# Tuning an antibody Fv against a YukD family protein

The target is a YukD family type VII secretion protein from Limosilactobacillus.

Target sequence: MATTPLMRISIQLHGQTWDLQIPRQMTLTNLATQLPDALAGLRVSLPPRFTLAITNKRLVVDRRSALGNYPLNDGDQLRVISHEV

Starting Fv, numbered sequentially along each chain: VH: EVQLVQSGAEVKKPGSSVKVSCKASGGTTNTLLLSWVRQAPGQGLEWMGGIITIDGSPNYAQKFQGRVTITADESTSTAYMELSSLRSEDTAVYYCARMNFVTNALNSWGQGTLVTVSS VL: NFMLTQPHSVSESPGKTVTISCTRSSGSSRGNDVYWYQQRPGSAPTTVIYRNDKRPSGVPDRFSGSIDSSSNSASLTISGLKTEDEADYYCQSEEYLTDTYVFGGGTKLTVL

Predicted structure:
Amino acid sequence: MATTPLMRISIQLHGQTWDLQIPRQMTLTNLATQLPDALAGLRVSLPPRFTLAITNKRLVVDRRSALGNYPLNDGDQLRVISHEV
Amino acid sequence: EVQLVQSGAEVKKPGSSVKVSCKASGGTTNTLLLSWVRQAPGQGLEWMGGIITIDGSPNYAQKFQGRVTITADESTSTAYMELSSLRSEDTAVYYCARMNFVTNALNSWGQGTLVTVSS
Amino acid sequence: NFMLTQPHSVSESPGKTVTISCTRSSGSSRGNDVYWYQQRPGSAPTTVIYRNDKRPSGVPDRFSGSIDSSSNSASLTISGLKTEDEADYYCQSEEYLTDTYVFGGGTKLTVL
């Protein structure tokens, strides 16, 4: 049983893959809120409104549930979904 | 961006304890990944341990196991490092630093807290 | 647990290139990235290289990082040395399976 407090997951941004190290308790909603600040020193832009999703569409992830509770595989990555207004 | 402000300098006697605070403000302050790093005068950086503030899960360097306690109060966005059984070789500047979850580097550092252990 | 070994000091003239090594004593550098920090006197460290070879915004491209898995080592290379590069440089790595971190002993760079 994995009891470590951190997990690794990748995110696709601007055609590149970035490896993240996040608390297992983090949700997609938490991560989306904090991502702009984490990217500020890297000059990586994000849409003004966006959500995050897991690339594996067979895995249904509740945006408010801890990511560490899901059986994520090495190929499961985060992606940014832009929302127009 | 997150800013880290530490408590002020302290002078301690051998055998006592010290508790240094590190308050996070600005940016996103919950779910912080904080480390404590010390630097004795003229010496290098030494990782002491860290904490995930959202769930209070500390992790300690083996050298400090049993003497260091790292805690966090999420309601005040403040982390604490307490070092007990102080000796003169514990005289150092103590830093808190936040790990950036995109770079995995310690990107934000507090100003440092000088702890002097002398009789 | 492991140690990271750096030379105690290096020096070189302005405009030249220096390389600072960082050798891991045990375990594998595989999956355990290396980070480099610059520290000037009286200041907290700042990041110059993350994840082996990447630069944060604002760090000049004359700073570069590399790894050599065969020797279990990493290197920070600074080309076109400037006097403002005079500082202490620390490598840092992790054991990601245990979420523990170690700093190298530090290298004093003198530019003269």

All structures and outcomes here are computed predictions, not laboratory measurements.

## 1. How does VH F101L/VL S29I fare?

Result: It comes out far behind the starting baseline in the prediction. In CDR-H3, VH F101 nestles among target L20, I22, M26, L31, Q34, L35 and A38, and forms a backbone hydrogen bond with target Q21. Leucine keeps only target M26. VL 29, in CDR-L1, has no stable contact either way, so lost hydrophobic packing is the likelier cause, though it is not isolated.

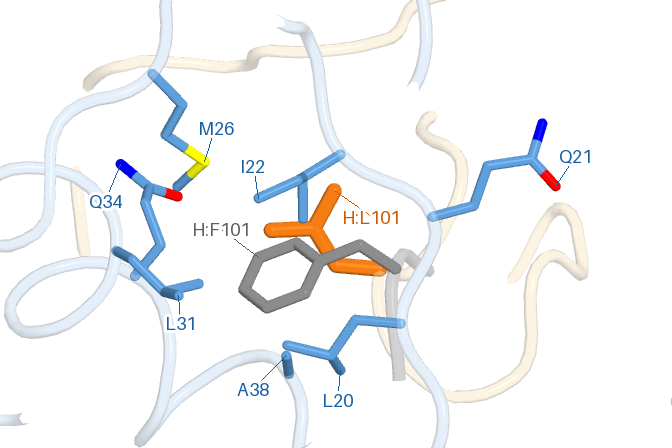
VH F101L, with the old side chain gray, the new one orange, and target residues including L20, M26 and A38 blue. These views use one predicted model apiece and draw its polar contacts as dashes; the text follows the consensus of the predictions, so the two can differ.

## 2. What happens with VH N100S/VL Y96A?

Result: The mutant underperforms heavily in silico. Serine in CDR-H3 loses asparagine's hydrogen bond to the backbone of target A38, while alanine in CDR-L3 gives up a glancing contact with target R8. VH F101 also loses target L20 and L35, suggesting a less well seated loop.

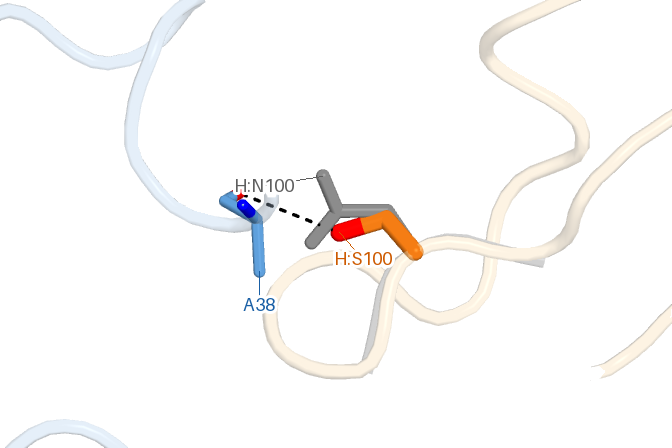
VH N100S beside target A38.

## 3. What does VH F101Y do?

Result: It comes out behind in the prediction. Tyrosine keeps the backbone bond to target Q21 but packs only against target I22, P23 and M26. Its added hydroxyl probably suits this largely nonpolar pocket poorly.

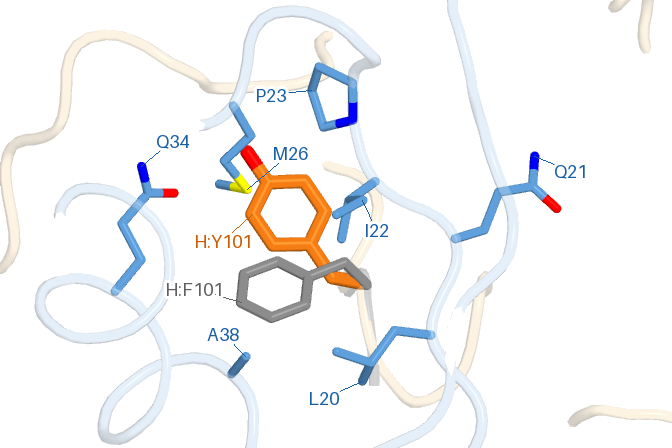
VH F101Y among target residues including I22, P23 and M26.

## 4. How does VH F101S/VL Y96D compare?

Result: This pair underperforms in silico. Serine hydrogen-bonds to target Q21 but supplies none of the ring's packing. Aspartate forms a salt bridge with target R8, and VL L97 gains target T4 and L6, apparently too little to offset the emptied pocket.

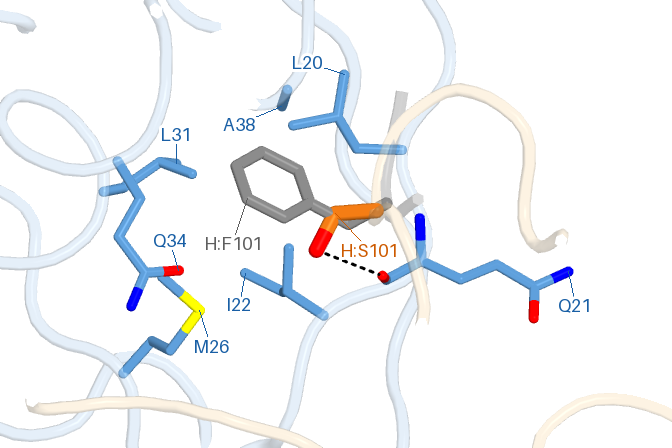
VH F101S with target residues including Q21, I22 and M26.

## 5. What about VH F101Y/V102F?

Result: The prediction puts it far behind. In the baseline, VH V102 lies against target L20, A38, L39 and L42. Enlarging both CDR-H3 neighbours may overcrowd the site, but the mutant's placement is too uncertain to show its contacts.

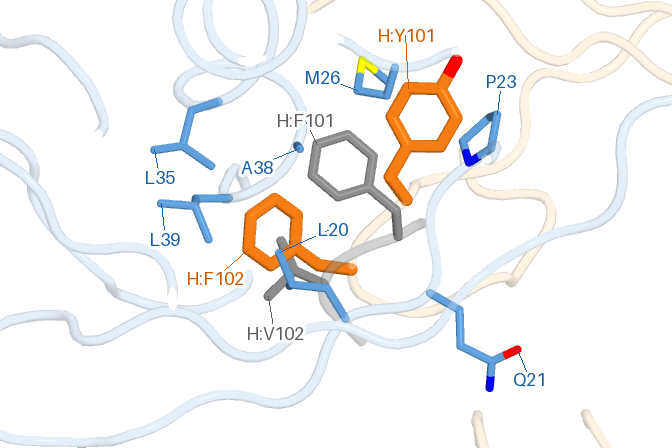
VH F101Y/V102F with target residues including L20, A38 and L39.

## 6. How does VH T28S/VL Y96F fare?

Result: It ties the baseline in silico and is not kept. Serine in CDR-H1 loses threonine's contact with target T33, while phenylalanine rests against target R8 and Q21. VH I52 also loses target L6. These shifts may cancel or simply matter little.

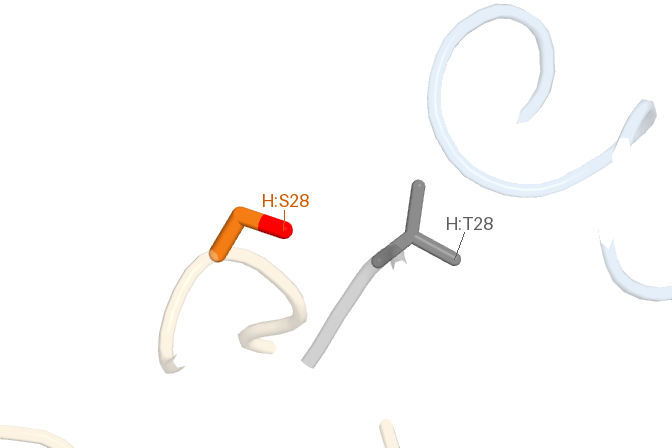
VH T28S, with the old binder overlaid on the new pose and no target residue nearby.

## 7. What does VH T31L do?

Result: It outperforms the baseline in silico and is carried forward. Neither side chain at this CDR-H1 position touches the target consistently, although VL D99 now meets target P5. Direct contacts do not explain the gain; leucine may influence the loop's shape.

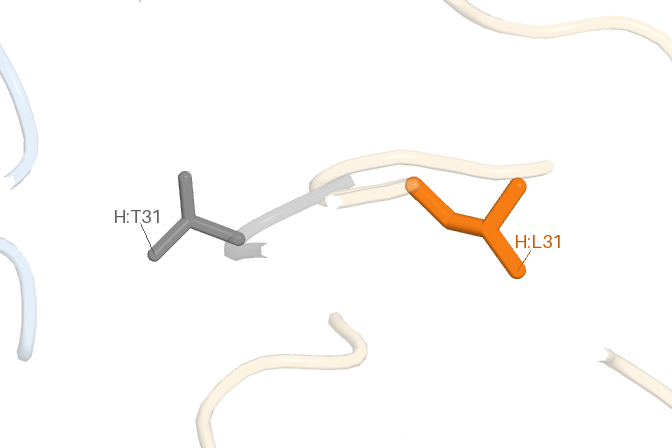
VH T31L, with the old binder overlaid on the new pose and no target residue in range.

## 8. What happens with VL Y50M?

Result: The prediction is level with the new baseline, so tyrosine stays. Both side chains at this framework position cover target L42, suggesting that a nonpolar surface suffices. Elsewhere, VL E94 gains a salt bridge to target R8 while VH F101 loses target L20.

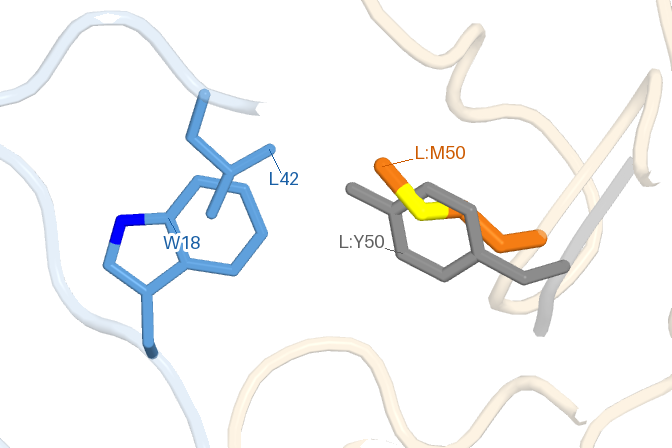
VL Y50M near target W18 and L42.

## 9. How does VH M99Q/VL S57L compare?

Result: It matches the baseline in silico, and neither swap is kept. VH 99, in CDR-H3, only grazes the target either way. In CDR-L2, leucine loses serine's hydrogen bond and packing with target R43 but preserves the backbone bond to target G41, which needs no side-chain hydroxyl.

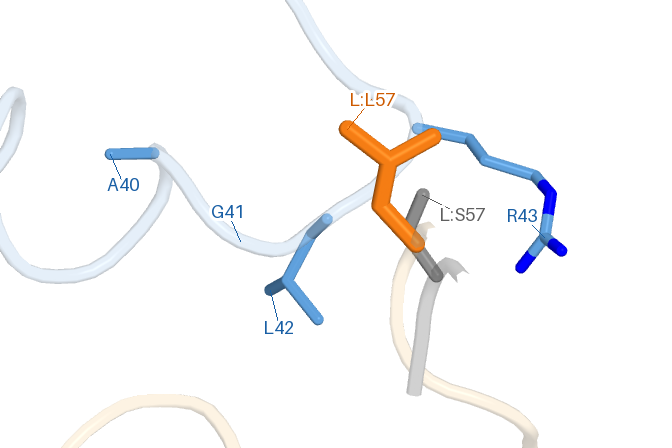
VL S57L beside target A40, G41, L42 and R43.

## 10. What about VH F101T?

Result: The mutant underperforms by a wide margin in silico. Threonine retains the backbone bond to target Q21 but packs only against target I22, and is probably too small and polar for the pocket. VH E1 also sits near the like-charged target D37.

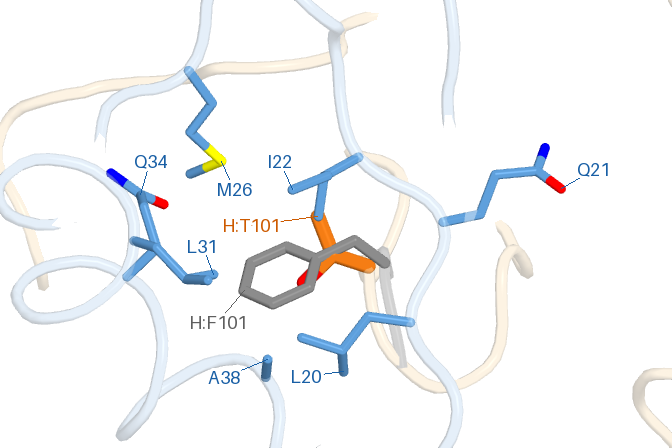
VH F101T with target residues including Q21, I22 and A38.

## 11. How does VH N104A/VL Y96F fare?

Result: It comes out ahead in the prediction, and both swaps join the baseline. Alanine in CDR-H3 keeps asparagine's contact with target Q21. Phenylalanine spreads across target L6, M7, R8 and Q21, where tyrosine met only R8. VL E94 gains a salt bridge to target R8, and VL L97 reaches target T4. Shedding polar groups may let the loops settle closer, but neither swap can be credited alone.

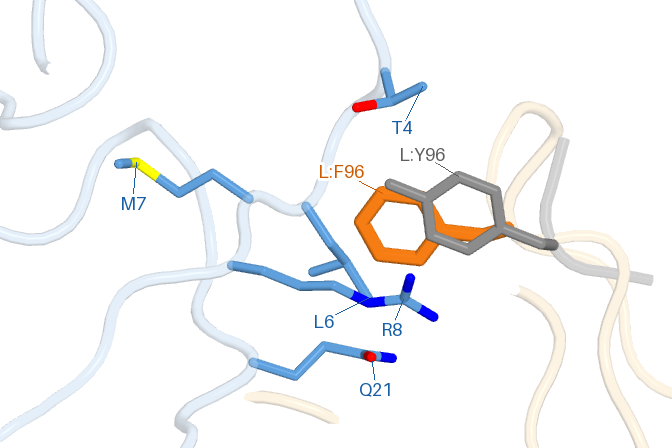
VL Y96F with target T4, L6, M7, R8 and Q21.

## 12. What does VL F96E do?

Result: It draws level in the prediction, so phenylalanine remains. Glutamate holds none of the ring's contacts, and VL G31, L97 and D99 lose contacts too. These losses leave the tie unexplained and caution against treating the ring as essential.

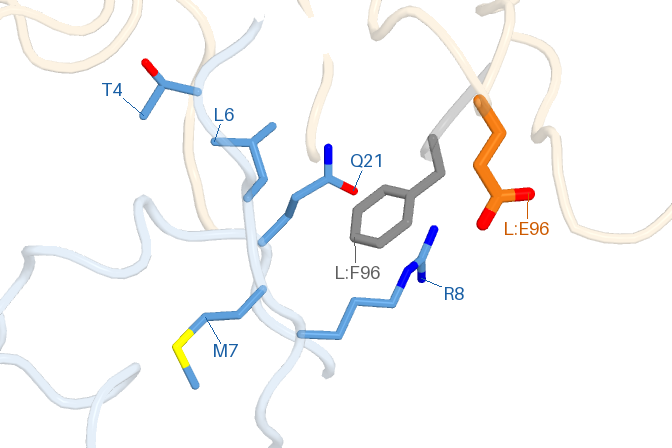
VL F96E with target T4, L6, M7, R8 and Q21.

## 13. What happens with VH F101I?

Result: The mutant keeps pace in silico but is not adopted. Isoleucine retains the backbone bond to target Q21 and packs against just target I22 and A38, while VH M99 gains packing on target Q21. Isoleucine's nonpolar character may help, or the updated baseline may be more forgiving.

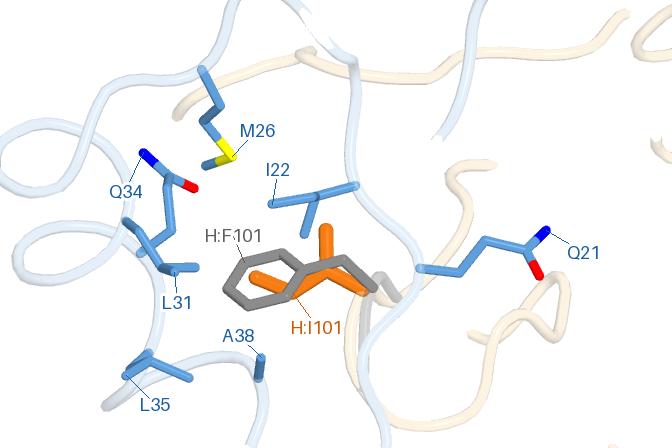
VH F101I among target residues including Q21, I22 and A38.

## 14. How does VH L33I/A104I compare?

Result: The prediction shows little difference, and the baseline stands. Isoleucine at VH 33, in CDR-H1, keeps target P23 and adds target L6. VH 104 still rests on target Q21, so it seems to have room for a larger nonpolar group.

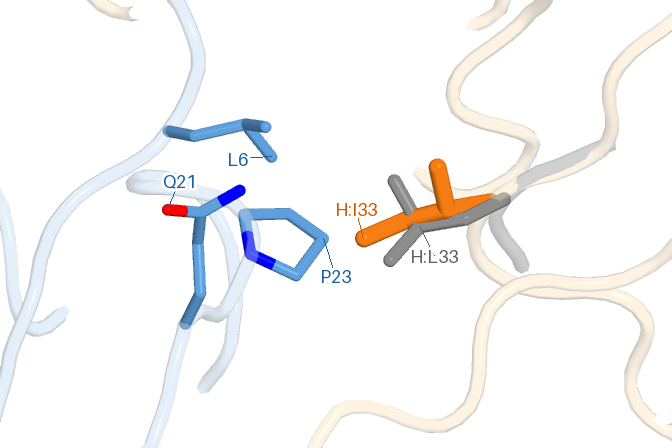
VH L33I near target L6, Q21 and P23.

## 15. What about VH I54L?

Result: It runs even in silico and is not kept. This CDR-H2 residue holds target M26 while trading target Q25 for P23, suggesting that either aliphatic shape fits.

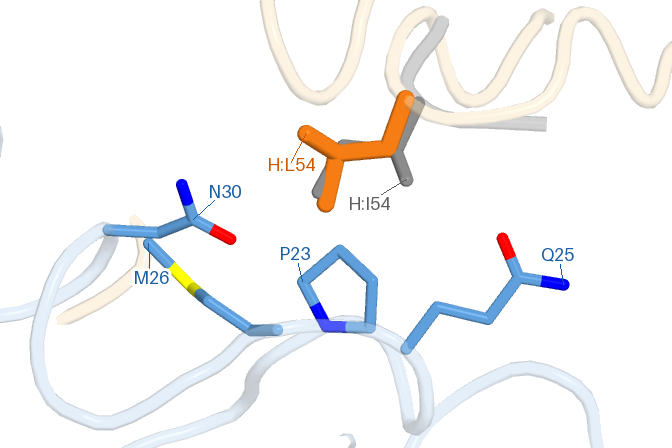
VH I54L with target P23, Q25, M26 and N30.

## 16. How does VH F101I/VL P56L fare?

Result: It comes out neither ahead nor behind in the prediction, leaving the baseline unchanged. Isoleucine again keeps the backbone bond to target Q21 and packing with target I22 and A38. VL 56, in CDR-L2, goes from brushing target G41 to brushing L42 and appears peripheral.

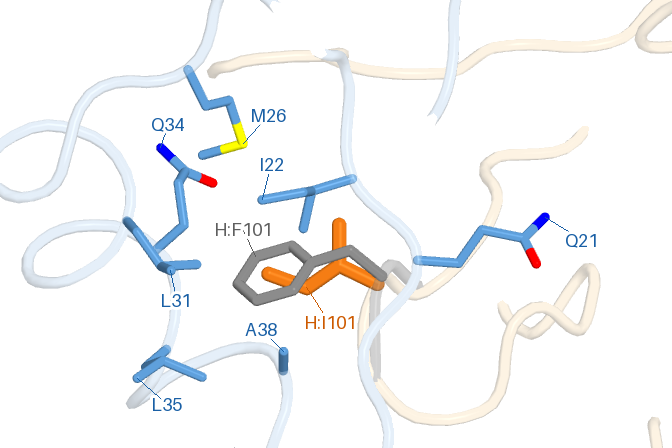
VH F101I with target residues including I22, M26 and A38.

## What this target wants

The best design carries VH T31L/N104A and VL Y96F. It outperforms the start in silico, with a moderately confident predicted interface.

Final Fv: VH: EVQLVQSGAEVKKPGSSVKVSCKASGGTTNLLLLSWVRQAPGQGLEWMGGIITIDGSPNYAQKFQGRVTITADESTSTAYMELSSLRSEDTAVYYCARMNFVTAALNSWGQGTLVTVSS VL: NFMLTQPHSVSESPGKTVTISCTRSSGSSRGNDVYWYQQRPGSAPTTVIYRNDKRPSGVPDRFSGSIDSSSNSASLTISGLKTEDEADYYCQSEEFLTDTYVFGGGTKLTVL

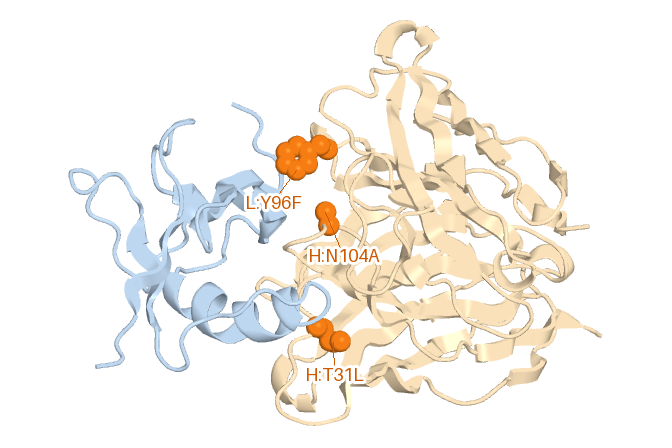
The final complex, with the target pale blue, the binder pale orange and side chains that differ from the start as orange spheres.

The predictions favor a hydrophobic CDR-H3 tip. VH F101 fills the pocket between the target's L20–I22 strand and L31–A38 helical stretch, while VH V102 covers the adjoining patch. Around them, VH N100 hydrogen-bonds to target A38 and VH R98 pairs with target D37. Isoleucine can stand in at VH 101, at least in the final baseline.

They also favor leucine at VH 31, and alanine at VH 104 together with phenylalanine at VL 96, although that ring proves replaceable. VH 33, VH 54, VH 104 and VL 50 accept other nonpolar side chains without clear gain.

For predicted binding, avoid serine, threonine or tyrosine at VH 101. Leucine there, phenylalanine at VH 102 and serine at VH 100 also warrant caution, though each falls behind only as part of a pair.